A nanobody against RuvC

The surface covered by this binder was a stretch of helices and neighbouring loops on RuvC, the crossover junction endodeoxyribonuclease, here from the Parcubacteria group. It mixed hydrophobic side chains with polar and charged ones. The structures and binding effects that follow all came from computation, and none was measured.

The target sequence was: MRILGIDPGIAIVGWGLVEVSGRTLRCIDYGTIKTSKESLKDERLKTIAFSLNLLLEKMKPDVIAVEQLFFAKNRKTAITVAEARGVILATSSGWGELTEITPLQVKQFIAFSGRANKLKVGQMVQKILKLKEMPRPDDAADALAIASCVAFYRNKIRL

The starting nanobody was: QVQLVESGGGLVQAGGSLRLSCAASGFTLNTGILWWYRQAPGKEREWVAAIDLGLGLGWYADSVKGRFTISRDNAKNTVYLQMNSLKPEDTAVYYCNVVLKRRGRKPLTYWGQGTQVTVSA

Modelled complex:
């Protein structure tokens, strides 16, 4: 089972693809979709839609997991992320099983994995996925965490 | 019977135009993505244009932007690729590929057989 995690944003959209085989989790690939801050918002959103369609065609996930916008302190930042997230949801719909995950669920998953350690998300994802190096940038690491979190909450893996 | 059939390829001089068609039978081009790919001899298949069948939004590779236009005719269940200002490097077999989105399930994917486009200097 292939799970694609998506960390929404306007400037940077993180993505991470993991595969569940038996009771183990493996990283297939990860990266980002970037848009230019010098482009108009509609052009940036179209770039996200296109790049995501191309990614979905290439990666062929079974499950697409998108983090919910659950808590925002800055109204302008929250609105922009919500706009990008809306495009991501609409674009991802029909490529596979679309599911959403809360930041709290991701945080709880990290806590269980971290065994009370105060590791950054990237370090924890590195350990869970047995990566030689910490995944970069942070947006991609977050996306891998989202994908791994879905596998965990669906009882497909043990930590 | 489900089919995608490309047509409209041929030989054309540099600077000329061709219109490719991708006609669907056995299913409706209503939701999903239709992709135009091309493959030149000895090269990997590359994407050149796409249309979102639901929204009508089109995208183009940088190498064809401003020269190629993707459009559709719902009554004929057909998508077109208008290719203007053709260059010798546009020479390839052109394929249409449809990814039909389905709620809660993996999409269905169909490929055409391809149509040859040859642009002479």
């Amino acid at each position: 089972m292939r799970i694609l995690g998506i960390d929404p944003g306007i400037a940077i959209v993180g993505w991470g693809l993991v595969e569940v085989s038996g009771r183990t989790l493996r990283c297939i690939d990860y990266g980002t979709i970037k848009t230019s801050k010098e482009s108009l918002k509609d052009e940036r959103l179209k770039t996200i839609a296109f790049s995501l369609n191309l990614l979905l065609e290439k990666m062929k996930p079974d499950v697409i997991a998108v983090e919910q916008l659950f808590f925002a302190k800055n109204r302008k930042t929250a609105i922009t992320v919500a706009e990008a997230r809306g495009v991501i949801l609409a674009t991802s719909s029909g490529w596979g099983e679309l599911t959403e995950i809360t930041p709290l669920q991701v945080k709880q998953f990290i806590a269980f994995s971290g065994r009370a350690n105060k590791l950054k998300v990237g370090q924890m994802v590195q350990k869970i996925l047995k990566l030689k190096e910490m995944p970069r940038p942070d947006d991609a690491a977050d996306a891998l965490a989202i994908a791994s979190c879905v596998a965990f909450y669906r009882n497909k893996i043990r930590l | 019977q489900v089919q995608l059939v490309e047509s409209g390829g041929g030989l054309v001089q540099a600077g000329g135009s061709l219109r490719l068609s991708c006609a669907a039978s056995g299913f409706t081009l209503n939701t999903g993505i239709l992709w135009w790919y091309r493959q030149a001899p000895g090269k990997e298949r590359e994407w050149v244009a796409a249309i979102d069948l639901g929204l009508g939004l089109g995208w183009y590779a940088d190498s064809v932007k401003g020269r190629f236009t993707i459009s559709r005719d719902n009554a004929k269940n057909t998508v077109y690729l208008q290719m203007n200002s053709l260059k010798p490097e546009d020479t390839a077999v052109y394929y249409c590929n449809v990814v039909l989105k389905r709620r809660g399930r993996k999409p269905l994917t169909y490929w055409g057989q391809g149509t040859q486009v040859t642009v002479s200097a």

Residues are numbered sequentially along each chain, without an antibody numbering scheme. The starting nanobody could not be placed reliably on the target. Each design was made from, and compared with, the best one so far, which we will call the parent sequence.

Design 1. The binder bearing Lys106 to Asn, in CDR3, was predicted to stick to the target less well than the parent sequence. The swap removed a positive charge, but neither version settled into a dependable position, so contacts could not explain the loss. Lys106 stayed.

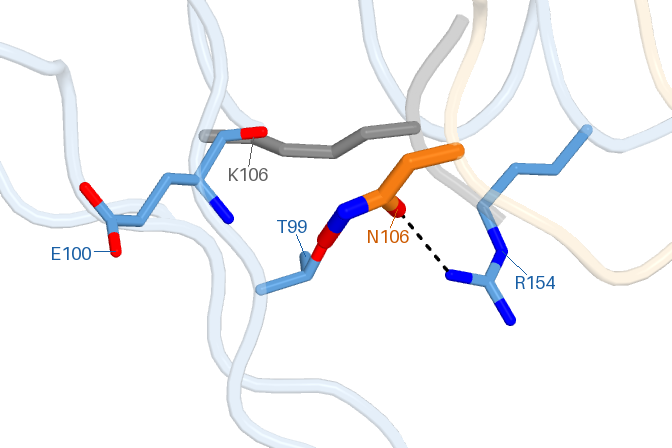
Lys106 to Asn near target Thr99, Glu100 and Arg154, with the old binder laid onto the new pose, the old side chain gray, the new one orange and the target's residues blue. Each close-up shows one of several predicted models, with close polar atoms joined by dashes; some don't hold up in repeat predictions, and the text doesn't count them.

Design 2. According to the prediction, Arg105 to Tyr left the binder about as good at holding the target. The new CDR3 ring only grazed the target loop of Gly94, Trp95 and Gly96, and the swap was not kept.

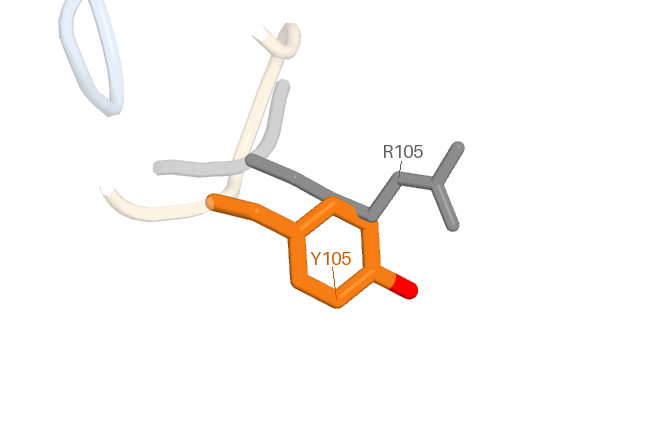
Arg105 to Tyr, with no target residue close enough to draw.

Design 3. Next came Gly58 to Arg, in CDR2, which outperformed the parent sequence in modelled binding. The binder now had a defined position, with the backbone of Arg58 hydrogen bonded to target Lys46. Since that bond did not use the side chain, replacing a flexible glycine may have helped by steadying the loop. This became the parent sequence.

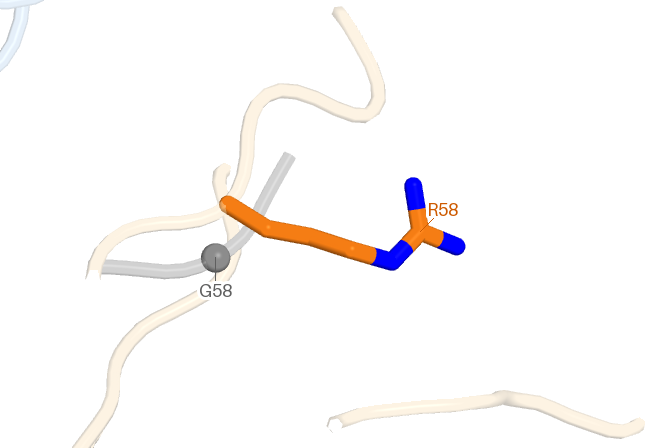
Gly58 to Arg, with no target residue near enough to appear.

Design 4. Once Trp35 to Tyr and Trp59 to Tyr were in the sequence, predicted affinity was far lower. In CDR1, Trp35 had rested against target Phe50 and Leu54. In CDR2, Trp59 had covered target Ala49 and Phe50 and hydrogen bonded to the backbone of Lys46. With both rings made smaller, the binder's placement became uncertain. Neither swap could be blamed individually, and both were dropped.

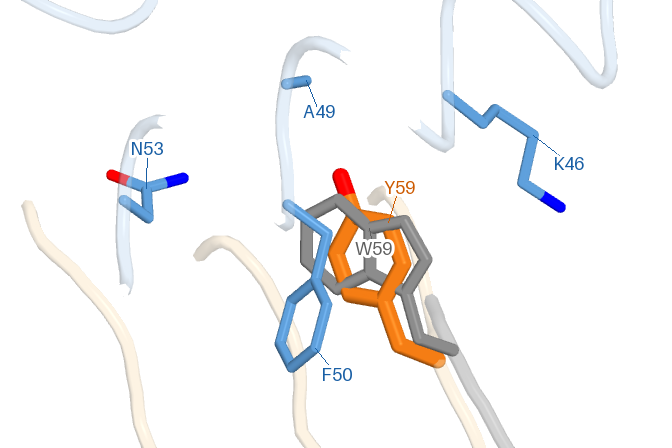
Trp59 to Tyr beside target Lys46, Ala49, Phe50 and Asn53.

Design 5. With Leu55 to Phe, in CDR2, the binder was expected to stick less well. Both side chains lay against target Ala90. Elsewhere, binder Lys106 gained a salt bridge with target Asp62, while binder Lys101 lost its hydrogen bond to the backbone of target Ser93. The bulkier ring may have shifted the binder, and Leu55 was retained.

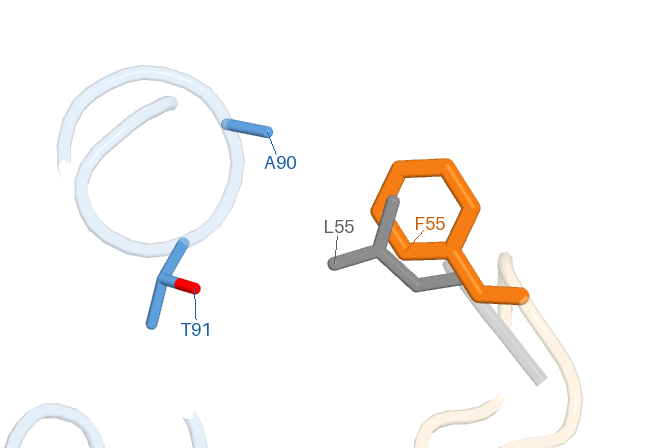
Leu55 to Phe beside target Ala90 and Thr91.

Design 6. In the prediction, Ile33 to Val made the binder better at holding the target. This CDR1 position touched target Asn53 before and after, and the new contacts arose around it. Binder Trp35 now leaned on target Glu57 and hydrogen bonded to it, and binder Asp52 formed a hydrogen bond with target Asn53. Losing one carbon probably let these neighbours sit closer to the helix. Val33 was carried forward.

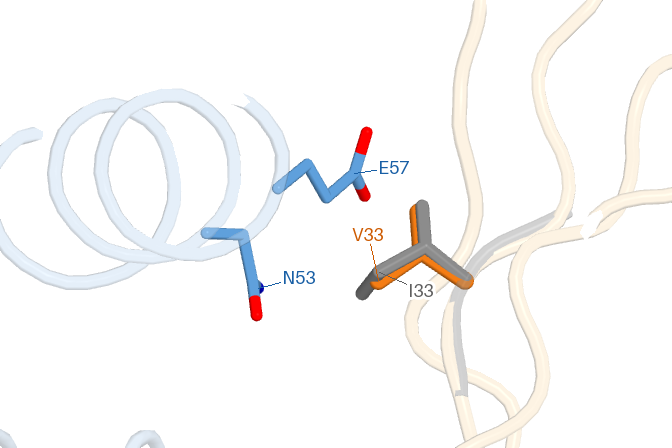
Ile33 to Val beside target Asn53 and Glu57.

Design 7. The binder carrying Asp52 to Gln and Lys106 to Asp fell far short of the parent sequence in computed binding. Asp52 had been hydrogen bonded to target Asn53, whereas Lys106 had only brushed target Lys60. Afterwards no reliable binding position was found. The longer glutamine may have spoiled the hydrogen bond, but the charge reversal could also have mattered. Both swaps were discarded.

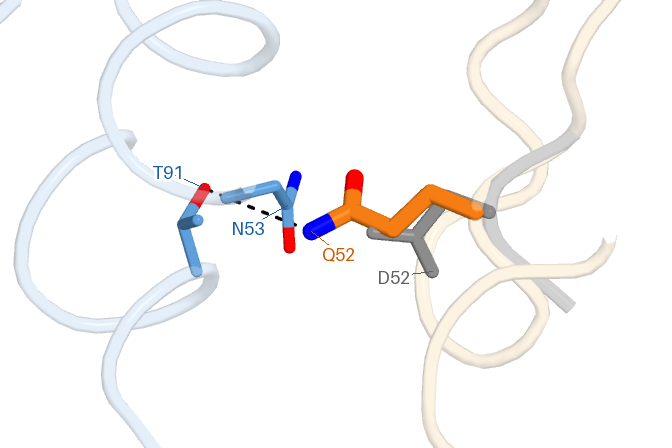
Asp52 to Gln beside target Asn53 and Thr91.

Design 8. With Trp35 to Leu in place, expected affinity was lower. The tryptophan had spanned target Phe50, Leu54 and Glu57 and donated a hydrogen bond to the glutamate. Leucine, shorter and lacking a donor, scarcely reached Leu54. Hydrophobic character alone seemed insufficient here, and the swap was dropped.

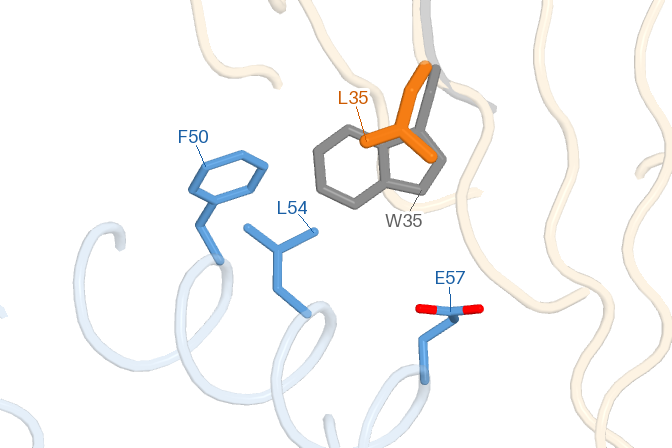
Trp35 to Leu beside target Phe50, Leu54 and Glu57.

Design 9. The binder bearing Val33 to Ser and Trp59 to Tyr was predicted to stick far less well. Val33's fit against target Asn53 and Trp59's hold on target Lys46, Ala49 and Phe50 gave way to an uncertain placement. Tyr59 had now featured in two large losses, though never alone, so its share remained unclear. Neither swap was kept.

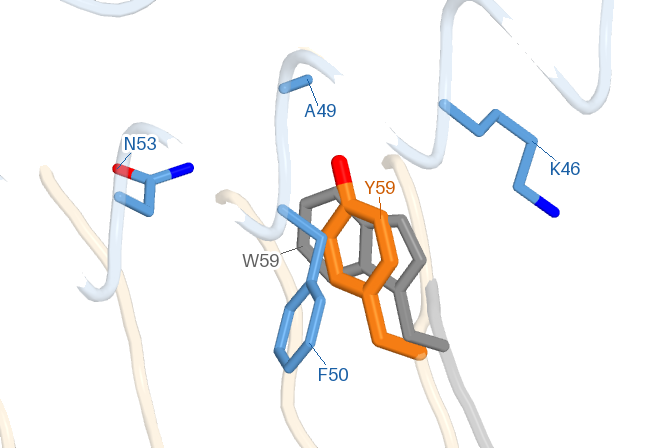
Trp59 to Tyr with target Lys46, Ala49, Phe50 and Asn53.

Design 10. According to the model, Trp59 to Ala made the binder far worse at holding the target, and it could no longer be positioned with confidence. A methyl group could neither cover target Ala49 and Phe50 nor donate a hydrogen bond to the backbone of Lys46. This single swap pointed to Trp59 as an anchor, and the tryptophan stayed.

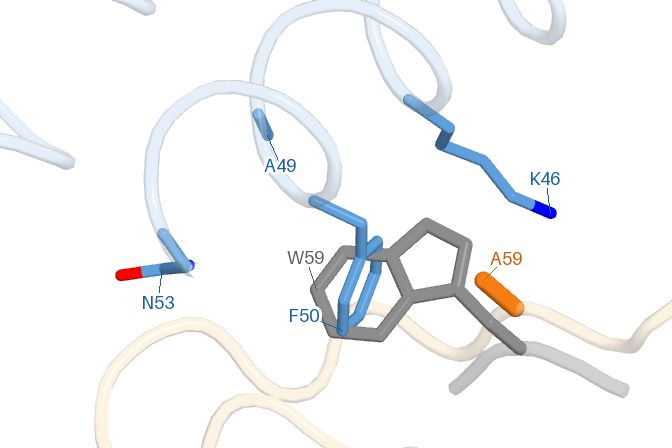
Trp59 to Ala beside target Lys46, Ala49, Phe50 and Asn53.

Design 11. Leu55 to Phe, now alongside Val33, greatly underperformed the parent sequence in predicted binding. Leucine had touched target Ala90, but phenylalanine made no consistent contact. Binder Trp35 gained contact with target Asn53, while binder Asp52 lost its hydrogen bond to that residue. Binder Lys101 also lost its bond to the backbone of target Ser93 and its contact with Gly94. Again the ring seemed to disturb the wider interface, and Leu55 remained.

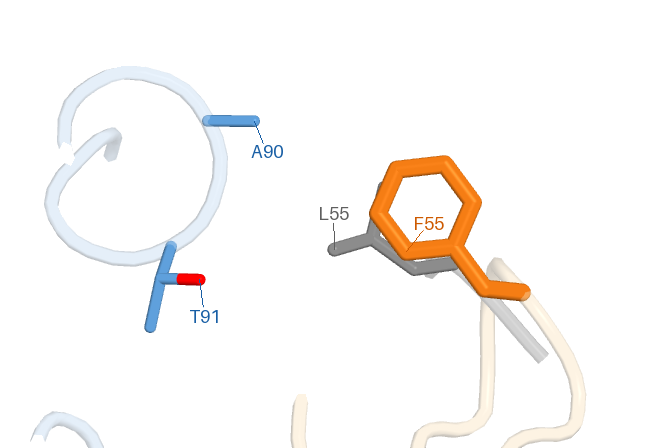
Leu55 to Phe with target Ala90 and Thr91.

Design 12. Once Arg102 to Asn was in CDR3, computed affinity was higher. A long, charged side chain became a short, neutral one, but both only skimmed target Gly94, so the contacts did not explain the gain. Asn102 joined the parent sequence.

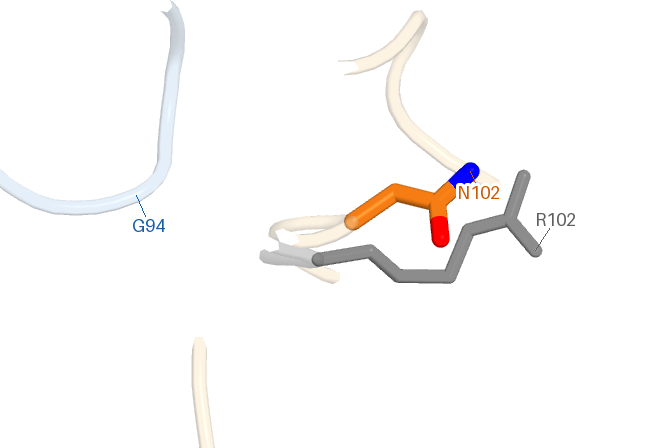
Arg102 to Asn beside target Gly94.

Design 13. With Trp59 to Ser, the binder was expected to stick far less well, and its position was again unresolved. Serine can donate a hydrogen bond, but it was probably too short to reach the backbone of target Lys46, and it offered no ring for Ala49 and Phe50. Trp59 was kept.

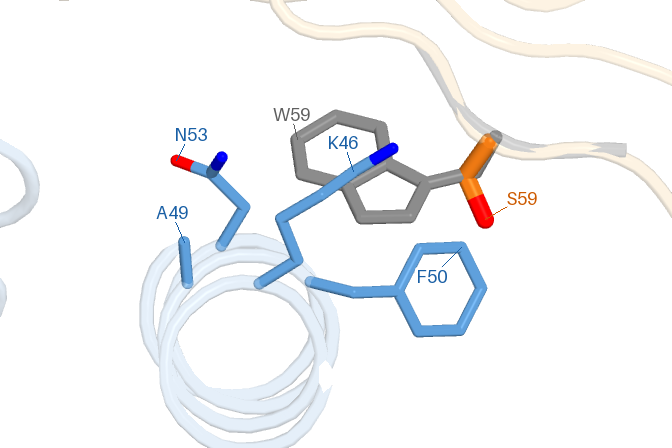
Trp59 to Ser near target Lys46, Ala49, Phe50 and Asn53, with the variant laid onto the earlier design's pose.

Design 14. In the prediction, Lys101 to His made the binder far worse at holding the target. This CDR3 lysine had run along target Ser93, Gly94 and Trp95 and hydrogen bonded to the backbone of Thr91 and Ser93. Histidine still lay against Gly94 and Trp95 and formed a hydrogen bond with Trp95, but it lost the backbone bonds. Lysine's reach and charged tip probably suited the carbonyl oxygens where the helix ends, and it stayed.

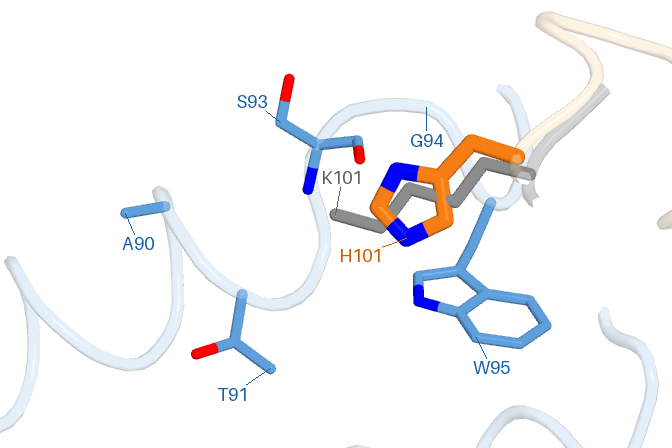
Lys101 to His beside target Ala90, Thr91, Ser93, Gly94 and Trp95.

Design 15. The binder carrying Val33 to Phe fell far below the parent sequence in modelled binding and had no dependable placement. Valine had fitted against target Asn53, where even isoleucine had done less well, so a ring was probably too bulky. The swap was dropped.

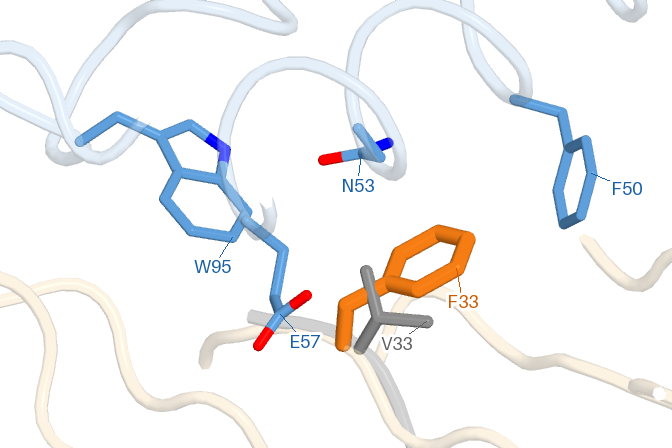
Val33 to Phe beside target Phe50, Asn53, Glu57 and Trp95.

Design 16. With Val33 to Gln in the sequence, predicted affinity was far lower, and the placement was again uncertain. An amide might seem a natural partner for target Asn53, but glutamine is longer than valine, and this site appeared to need a compact side chain. Val33 remained.

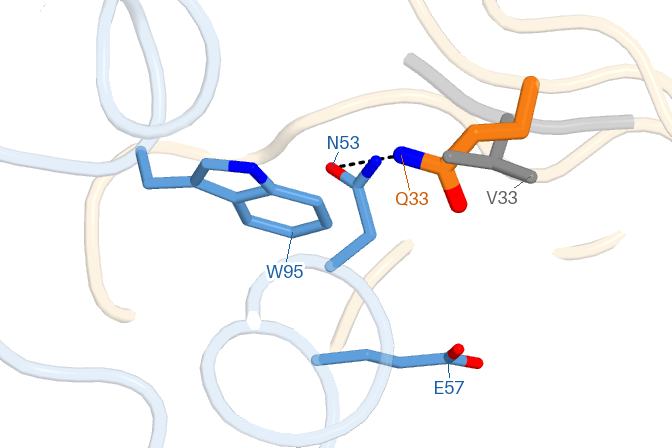
Val33 to Gln beside target Asn53, Glu57 and Trp95.

Design 17. The binder bearing Trp35 to Tyr and Arg58 to Val was predicted to stick better than the parent sequence. Tyr35 gave up target Phe50 but still rested against Leu54 and Glu57, and it kept a hydrogen bond to the glutamate. Val58 preserved the backbone bond to target Lys46, and binder Trp59 now nestled against Lys46 too. Neither swap could be credited alone, though tyrosine's acceptance here cast more suspicion on Tyr59 in design 4. Both were carried forward.

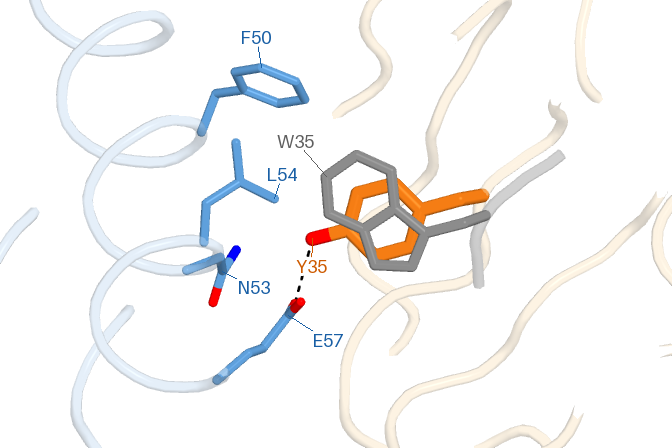
Trp35 to Tyr beside target Phe50, Asn53, Leu54 and Glu57.

Design 18. According to the model, Tyr35 to Met and Trp59 to Val made the binder far worse at holding the target, leaving it without a reliable position. Methionine lacked the hydroxyl for target Glu57, and valine lacked the ring and donor for target Lys46, Ala49 and Phe50. Their separate effects were unknown, and neither was kept.

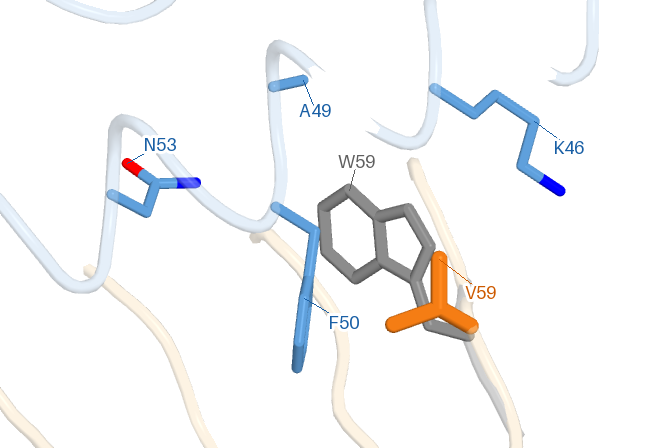
Trp59 to Val near target Lys46, Ala49, Phe50 and Asn53, with the variant laid onto the earlier design's pose.

The best overall was design 17, which carried Ile33 to Val, Trp35 to Tyr, Gly58 to Val and Arg102 to Asn relative to the start. It was predicted to bind far better than the starting nanobody, with a confidently modelled interface.

Its sequence was: QVQLVESGGGLVQAGGSLRLSCAASGFTLNTGVLYWYRQAPGKEREWVAAIDLGLGLVWYADSVKGRFTISRDNAKNTVYLQMNSLKPEDTAVYYCNVVLKNRGRKPLTYWGQGTQVTVSA

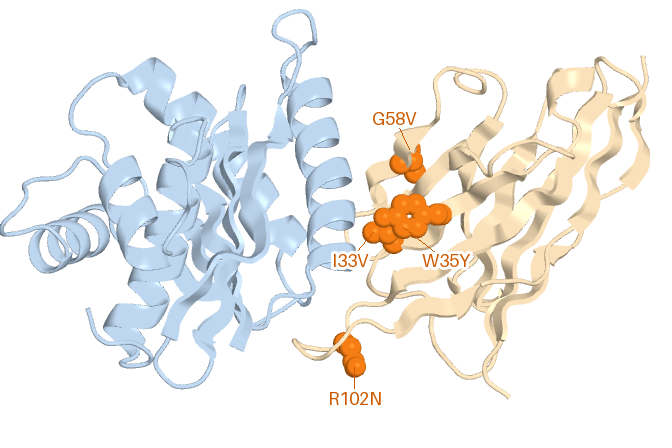
The whole final complex, with the target pale blue, the binder pale orange and the side chains that differ from the start as orange spheres.

So what did this target want? Along the helix from target Lys46 to Glu57, the predictions favored tryptophan at binder position 59, covering Ala49 and Phe50 and bonding to the backbone of Lys46. At binder position 35 they favored an aromatic ring with a donor for target Glu57. Facing target Asn53, they favored a compact valine at 33, with Asp52 supplying a hydrogen bond. Binder position 58 bonded through its backbone, and both arginine and valine served there.

At the neighbouring helix end and loop, the predictions favored binder Leu55 against target Ala90, and binder Lys101 reaching the backbone of target Thr91 and Ser93. Asparagine was preferred to arginine at 102, for unclear reasons. Other binder residues completed the interface without being tested: framework Trp47 against target Phe50, Val99 against target Glu57 and Trp95, Gly104 bonding backbone to backbone with target Gly94, and Pro107 against target Lys60 and Trp95. Binder Lys106 also lay against target Lys60, and no design that replaced it was kept.

The predictions weighed against smaller residues at binder position 59, longer or bulkier ones at 33, leucine at 35, phenylalanine at 55 and histidine at 101.